# Mutating a minibinder against a Micrococcales antitoxin-domain protein

The surface covered by this binder consisted of two helical stretches and a loop, where acidic side chains lay among nonpolar and aromatic ones. It belonged to an antitoxin Xre/MbcA/ParS-like toxin-binding domain-containing protein from Micrococcales.

Target sequence, possibly one domain of the protein: MPVTTWTEAHAETTRMSMHELVRRLNALLGPTLVSTLAGAKDTKAATRWAKPDSGQIGPRFEQNLRFGYTVQQQIVSAENEHVARSWFLASNPLLDFDTPIQAVREGRHREVVRAANAVITDDWAG

Starting minibinder, 91 residues: MSRREREKAEKFAASLSMHIDMLEAALEQGNDAEALALLLVMFRPLEQASPQFDPFADRIEATVLGSPHASPSVRAYFEKRRDRFRRIRAQ

Modelled complex:
Amino acid sequence: MPVTTWTEAHAETTRMSMHELVRRLNALLGPTLVSTLAGAKDTKAATRWAKPDSGQIGPRFEQNLRFGYTVQQQIVSAENEHVARSWFLASNPLLDFDTPIQAVREGRHREVVRAANAVITDDWAG
Amino acid sequence: MSRREREKAEKFAASLSMHIDMLEAALEQGNDAEALALLLVMFRPLEQASPQFDPFADRIEATVLGSPHASPSVRAYFEKRRDRFRRIRAQ
Repeated sequence: MPVTTWTEAHAETTRMSMHELVRRLNALLGPTLVSTLAGAKDTKAATRWAKPDSGQIGPRFEQNLRFGYTVQQQIVSAENEHVARSWFLASNPLLDFDTPIQAVREGRHREVVRAANAVITDDWAG
Repeated sequence: MSRREREKAEKFAASLSMHIDMLEAALEQGNDAEALALLLVMFRPLEQASPQFDPFADRIEATVLGSPHASPSVRAYFEKRRDRFRRIRAQ
């Protein structure tokens, strides 16, 4: 299920406008943390990106944002938004004790999938 | 302990401390959904981490059992996670 579900969740993000995707991420994490997740130096970037009339989002930022939203969807679906929000903020030993936000920012997406699957499979991740 | 290992330990400790503060606040507010999420998010990494961090499990216990606001559901879930944690450490 995780591989098929991850593929389906990612495919859904390609059908969504980037401003709507960012708006949903902002609703969970707030625009400062979403800007950080994307890799932006400007912590106000995600506020601008959420607006329908925003300009183009750079390709690297878009990749991180689509990935971050895919992760959000998977954890919220398996658990809930409280778990997803707290998880994104927590130092994670599966990420060399970085937070998932920092790992996404750095492009460490496969590591983040592994760490997210540990939460999604719930009772024993170990 | 190397400088790199010390830095990781400090990050983890700071993250756990922040989440314990958030747990205390969630308990005071009666926010069961948030309290349950925080218990999951803290215990899962503690189970995977070295025993040097086990005092944080004691701090979680003190926070939940010392709170006059913790609901029966939150207390029961804490006990489930604590018992699982203890079983993992006994292996």

All structures and binding outcomes described here were computed, not measured.

At the start, the binder's first helix lay along the target loop from Ala90 to Asp98, while its second helix crossed target His82, Val83, Ser86 and Trp87. Each round mutated the current lead, meaning the best binder so far, and was judged against it.

## Round 1: H19F

Binder His19, in the first helix, hydrogen-bonded to the backbone of target Ser86 and rested against Leu89 and Ala90. Think of H19F as a neutral mutation for predicted binding. Phenylalanine kept the packing without the hydrogen bond, suggesting that the bond was dispensable when a ring filled the space. The starting design remained the current lead.

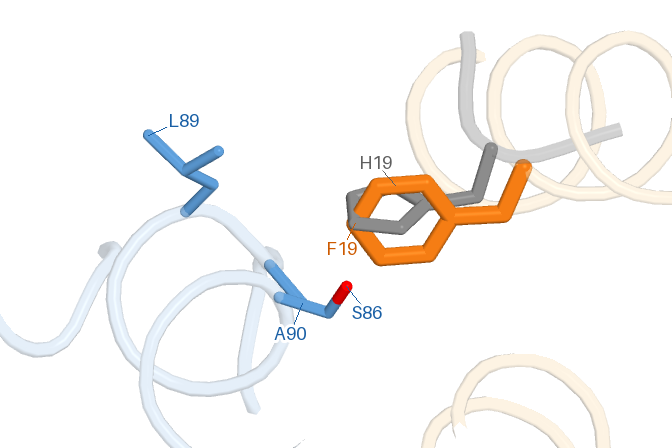
H19F beside target Ser86, Leu89 and Ala90, with the old side chain gray, the new one orange and target residues blue. Only one of the repeated predictions is pictured each time, with dashes for its possible hydrogen bonds; the discussion ignores those that don't recur across predictions.

## Round 2: A37M

Binder Ala37, in the second helix, sat against target His82 and Val83. The prediction was that A37M may render the binder far less potent at binding than the current lead. No reliable complex emerged, and the mutation was dropped. Methionine was probably too long for a spot where the helices approached closely.

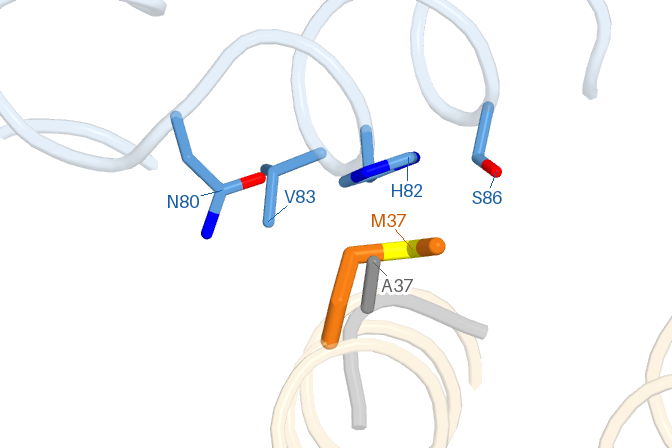
A37M among target Asn80, His82, Val83 and Ser86.

## Round 3: K8H

Binder Lys8, in the first helix, lay against target Asp96 and Phe97 and formed a salt bridge with the aspartate. When K8H was examined, modelled binding was essentially unaffected. Histidine kept both neighbours but lost the bridge, and binder Lys11 gained contact with target Phe97. The charge pair therefore seemed nonessential. The current lead stood.

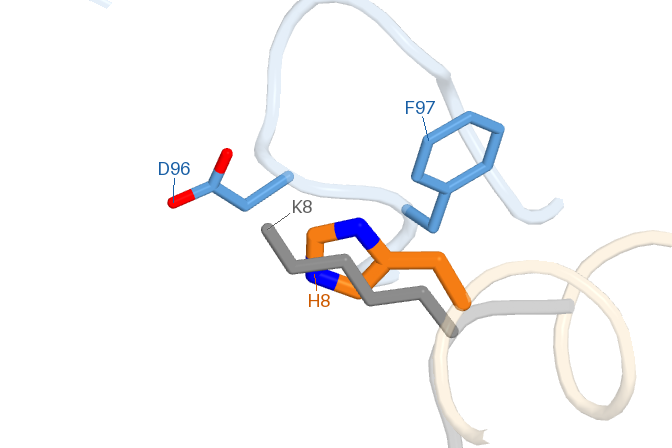
K8H next to target Asp96 and Phe97.

## Round 4: K8L

The same lysine, with its packing and its bridge to target Asp96, next became leucine. Given K8L, predicted binding dropped steeply, and the mutation was discarded. Leucine still touched target Asp96 and Phe97. Since histidine had also lost the bridge, the contacts did not explain the difference, though a purely nonpolar side chain may sit poorly beside a carboxylate.

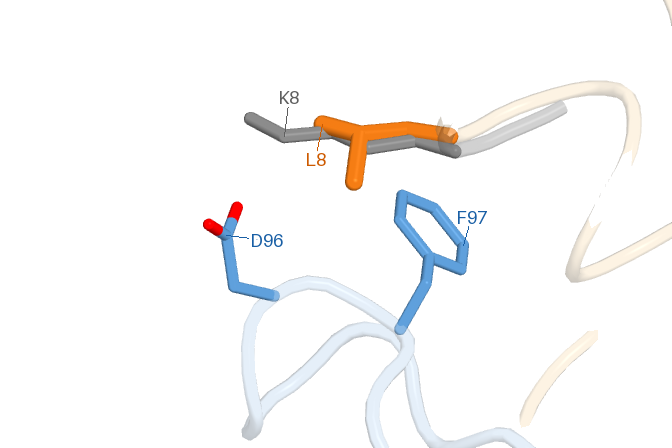
K8L next to target Asp96 and Phe97.

## Round 5: L40K

Binder Leu40, in the second helix, only grazed target Glu79 and Asp122. Think of L40K as a large upgrade to predicted binding. Lysine formed salt bridges with both acids and packed against them and target Val83. It probably suited the site because its hydrocarbon stem could cover the valine while its charged tip reached the carboxylates. L40K was carried forward.

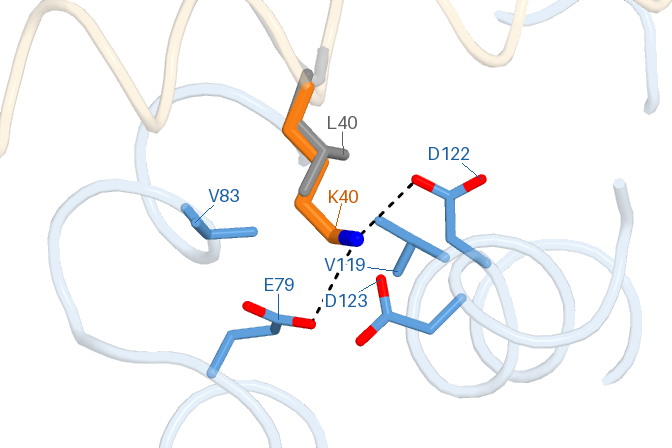
L40K among target Glu79, Val83, Val119, Asp122 and Asp123.

## Round 6: E34R, R44F, E47H and R81V

Binder Glu34 hydrogen-bonded to target His82 and paired with target Arg85. Binder Arg44 and Arg81, in the second and fourth helices, both bridged to target Asp122, while binder Glu47 had no stable partner. Together, the mutations were predicted to leave the binder about as potent at binding as the current lead, which was retained.

Binder Phe44 spread over target Ala118, Val119 and Asp122 through Trp124, and binder His47 met target Trp124 and the backbone of Ala125. These gains may have offset the lost salt bridges and the positive charge of binder Arg34 near target Arg85.

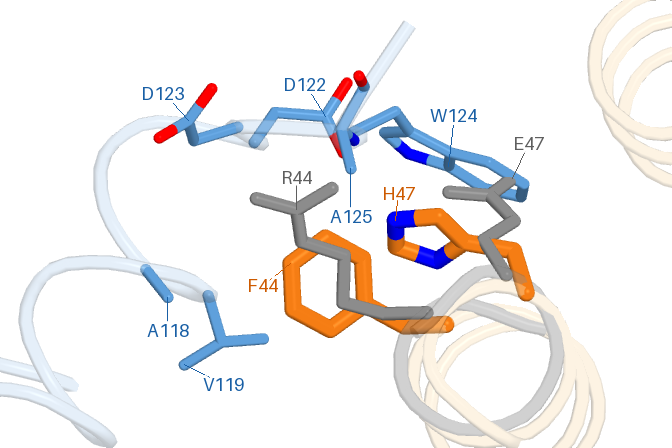
R44F and E47H with target Ala118, Val119 and Asp122 through Ala125.

## Round 7: E34L

Binder Glu34, the second-helix partner of target His82 and Arg85, was now changed alone. Here E34L was examined, and computed binding was enhanced. Leucine gave up the polar interactions and leaned on target His82, which binder Ala33 no longer packed against. Covering the ring may have been worth more than polar bonds that compete with water. E34L joined the current lead.

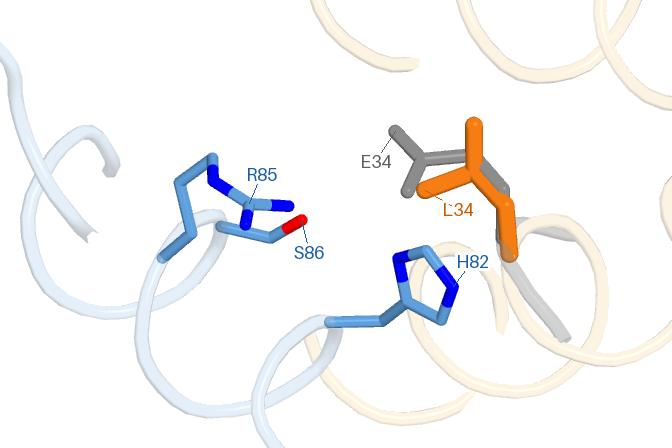
E34L near target His82, Arg85 and Ser86.

## Round 8: K8F, K11E, A37G and R44F

Binder Lys8, Lys11 and Arg44 bridged to target Asp96, Asp98 and Asp122, respectively, and binder Ala37 touched target His82 and Val83. Given these mutations, expected binding fell sharply. The variant could not be placed with confidence and was set aside. Removing positive charge opposite an acidic surface was a plausible cause, as was a helix-loosening glycine, but their effects could not be separated.

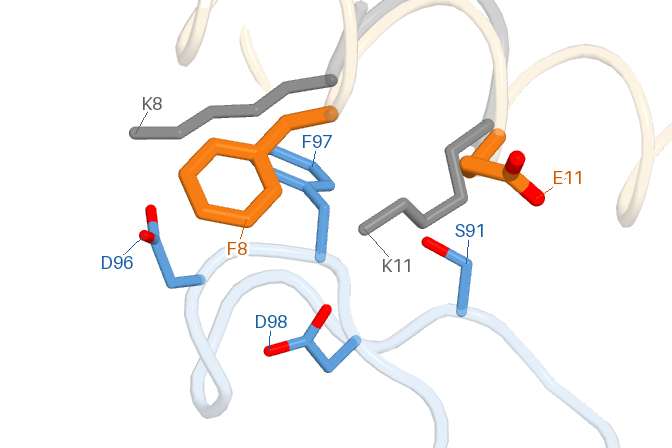
K8F and K11E laid onto the earlier design's pose, near target Ser91, Asp96, Phe97 and Asp98.

## Round 9: H19N, L38A, R44S and R81M

Binder His19 engaged target Ser86, Leu89 and Ala90, and binder Leu38 brushed that serine. Both arginines paired with target Asp122. Think of this set as a large downgrade to predicted binding.

Binder Asn19 scarcely reached the target, Ala38 and Met81 had no lasting contact, and Ser44 touched target Val119. Target Asp122 lost its bridges to the arginines and to binder Lys40, which may have contributed along with the thinner packing. None of the mutations was kept.

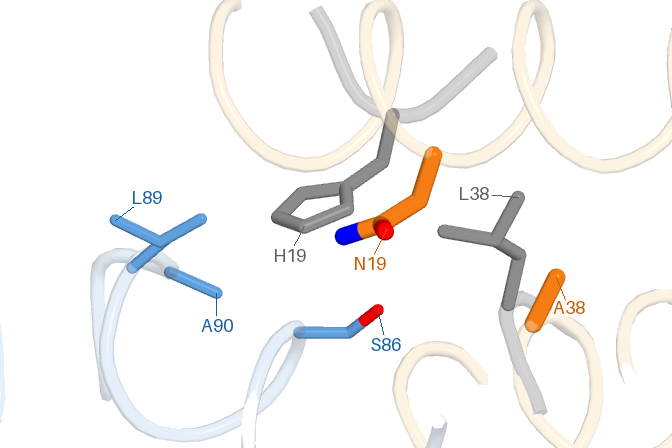
H19N and L38A near target Ser86, Leu89 and Ala90.

## Round 10: K8H, K11I, N31M and L34M

Binder Lys8 and Lys11 paired with target Asp96 and Asp98. Binder Leu34 covered target His82, which the binder's loop residue Asn31 skimmed. Modelling indicated that these mutations may render the binder much less potent at binding than the current lead.

Binder His8 and Met34 preserved the packing, but Ile11 made only glancing contact and Met31 none that persisted. Losing both lysines beside the acidic loop perhaps cost more than losing Lys8 alone. The variant was dropped.

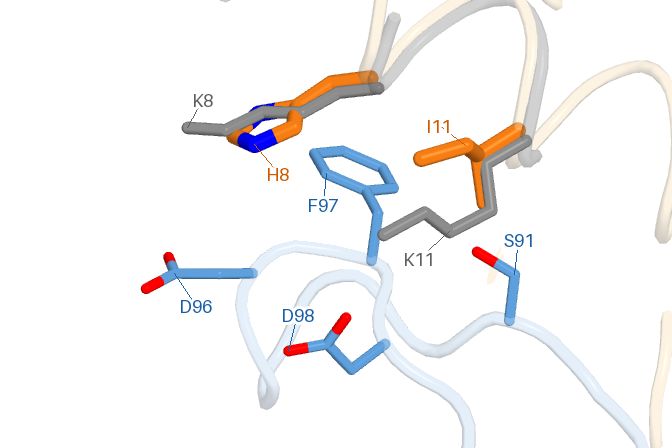
K8H and K11I beside target Ser91, Asp96, Phe97 and Asp98.

## Round 11: H19L, L34E, K40L and G66S

Binder His19 lay on target Leu89 and Ala90, and binder Leu34 on target His82. Binder Lys40 bridged target Glu79, Asp122 and Asp123, while Gly66, in the binder's third helix, had no regular contact. When this combination was examined, predicted binding was greatly diminished.

Binder Leu19, Glu34 and Leu40 made only marginal contact, and Ser66 found no partner. The set reversed both earlier gains, which probably accounted for much of the loss. The current lead stood.

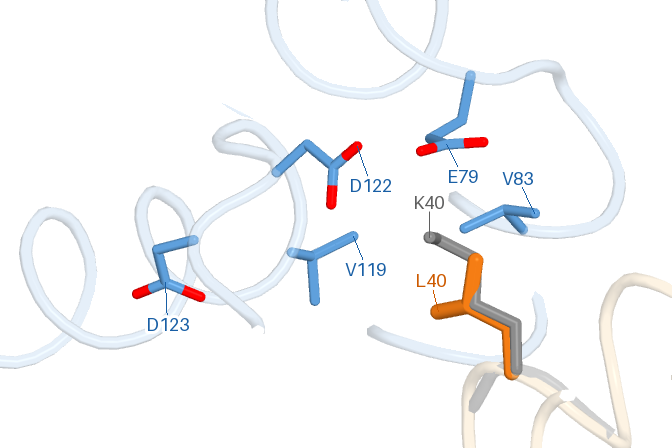
K40L among target Glu79, Val83, Val119, Asp122 and Asp123.

## Round 12: R4K, S15E, A33Q and R81M

Binder Ser15 hydrogen-bonded to the backbone of target Ser91, and binder Arg81 paired with target Asp122. Binder Ala33 lightly touched target His82, and binder Arg4 had no steady partner by then. Given these mutations, computed binding dropped heavily, with no dependable bound arrangement, and they were discarded. Glutamate may have been too large for the serine's place against the loop, although this round did not isolate it.

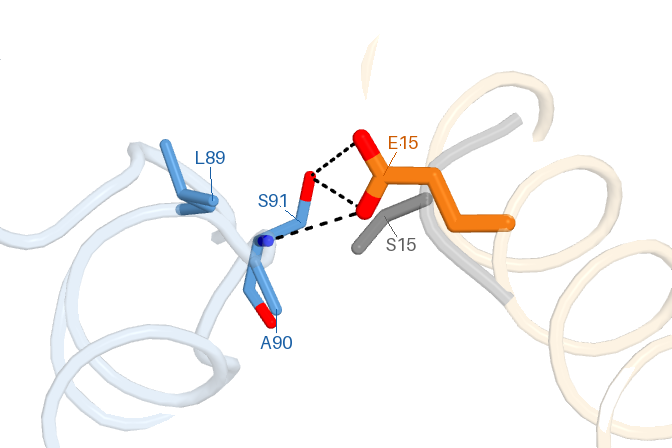
S15E beside target Leu89, Ala90 and Ser91.

## Round 13: L34H, A37Q, V41M and R81K

Binder Leu34, Ala37 and Val41 formed a nonpolar stripe over target His82, Val83, Ser86 and Trp87, while binder Arg81 bridged to target Asp122. Think of these mutations as a severe downgrade to modelled binding. The complex was too uncertain to read contacts from, and the set was not kept. As with A37M, longer side chains may have crowded the facing helices.

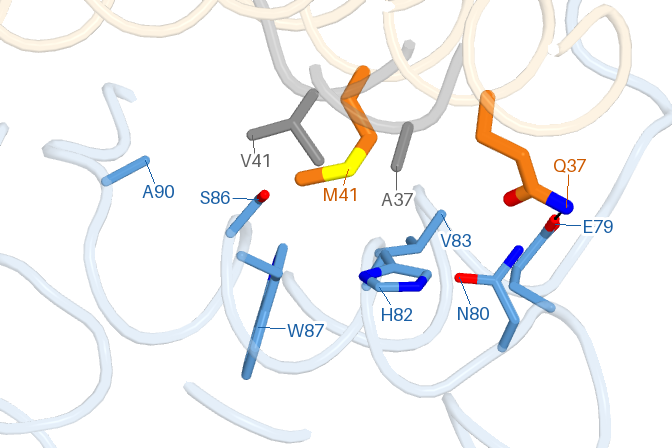
V41M and A37Q near target residues including His82, Val83, Ser86 and Trp87.

## Round 14: H19F

Binder His19 still bonded to the backbone of target Ser86 and touched Leu89 and Ala90. On this newer background, H19F was predicted to leave the binder about as potent at binding as the current lead. Phenylalanine packed against those same residues, again apparently making up for the hydrogen bond. It was not adopted in this round.

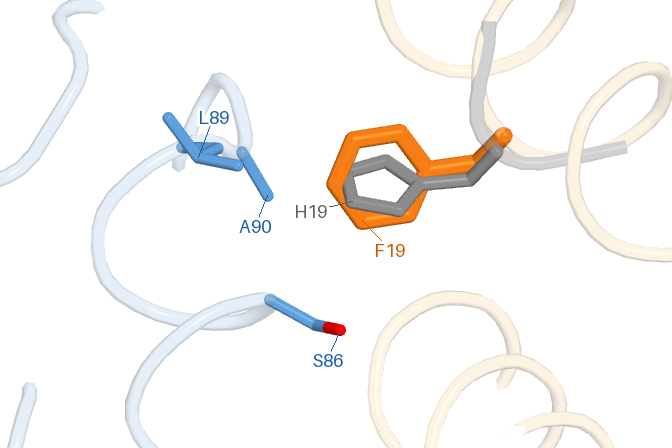
H19F against target Ser86, Leu89 and Ala90.

## Round 15: R87Y

Binder Arg87, in the fourth helix, just reached target Gly126. Here R87Y was examined, and expected binding was largely unaffected. Tyrosine made no consistent contact, suggesting that this peripheral position contributed little. The current lead was unchanged.

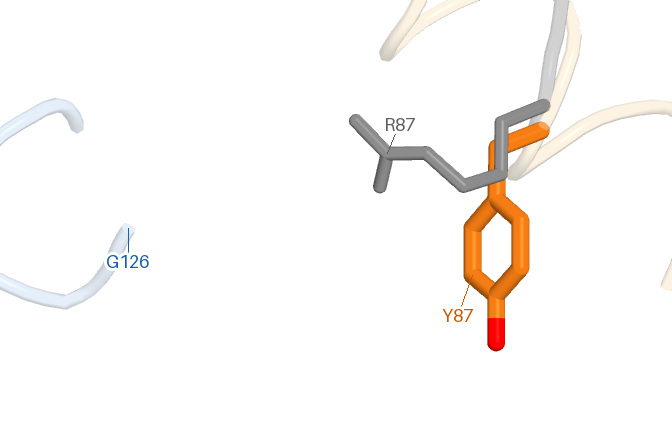
R87Y near target Gly126.

## Round 16: K8H, H19F, P45N and Q48L

Binder Lys8 met target Asp96 and Phe97, and binder His19 met target Ser86, Leu89 and Ala90. Late in the binder's second helix, Pro45 and Gln48 touched target Pro93 and Leu94, respectively. Given these mutations, predicted binding rose, and all were carried forward.

Binder His8 and Asn45 kept their packing and hydrogen-bonded to the target backbone at Asp96 and Ser91, respectively. Binder Phe19 covered the histidine's former patch, and binder Leu48 spanned target Pro93 and Leu94. Because K8H and H19F had each been neutral alone, the gain may have come from positions 45 and 48 or from the combination.

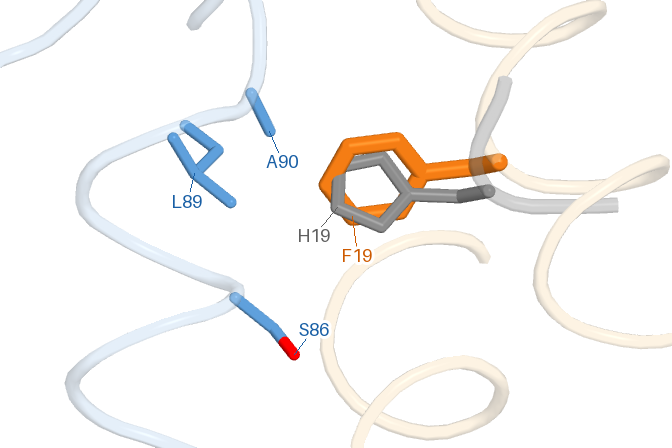
H19F with target Ser86, Leu89 and Ala90.

## Round 17: L48H

Binder Leu48 rested on target Pro93 and Leu94. Given L48H, computed binding stayed about level. Histidine packed against the same residues, suggesting that the site did not strictly require a nonpolar side chain. The current lead kept its leucine.

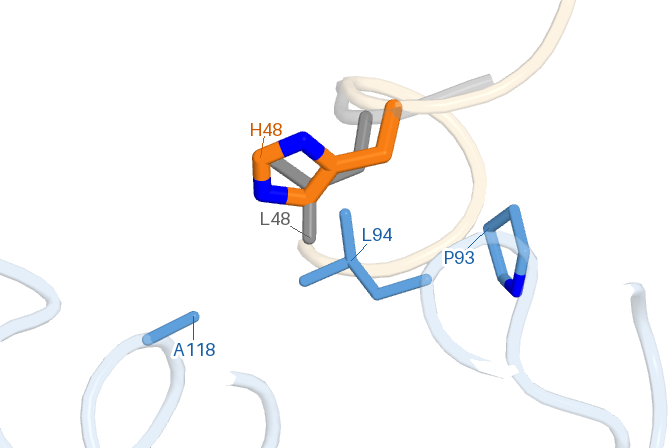
L48H near target Pro93, Leu94 and Ala118.

## The resulting design

The best design overall came from round 16. It carried K8H, H19F, E34L, L40K, P45N and Q48L, had a confidently modelled interface, and was predicted to bind far better than the start.

Final sequence: MSRREREHAEKFAASLSMFIDMLEAALEQGNDALALALLKVMFRNLELASPQFDPFADRIEATVLGSPHASPSVRAYFEKRRDRFRRIRAQ

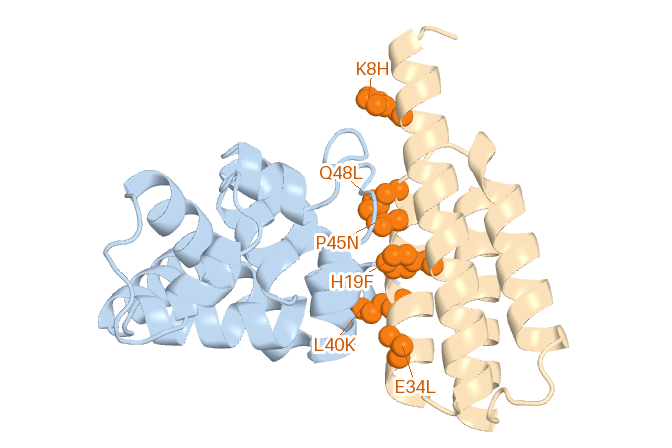
The whole final complex, with the target pale blue, the binder pale orange and side chains that differ from the start as orange spheres.

## What this target wants from a binder

The predictions most clearly favored positive charge facing target Glu79, Asp122 and Asp123. Lysine at binder position 40 gave the largest gain, and binder Arg44, Arg81 and Arg84 also converged on target Asp122. Replacing Arg44 and Arg81 was tolerated only in a variant that added aromatic packing nearby.

Against the target helix from His82 to Trp87, they favored keeping the binder's compact Ala37 and Val41. Leucine did better than glutamate at binder position 34, although its packing against target His82 did not persist in the final complex.

Along the target loop, the favored binder used Phe12 and Leu48 for packing, Lys11 to pair with target Asp98, and its own His8, Ser15 and Asn45 for hydrogen bonds to the target backbone. Binder position 8 accepted lysine or histidine, position 19 histidine or phenylalanine, and position 48 leucine or histidine.

The predictions disfavored leucine at binder position 8 and methionine at 37. More tentatively, since the evidence came from combined mutations, they argued against removing binder Lys11, placing glutamate at position 15, giving up the ring at 19, or leaving target Asp122 without partners.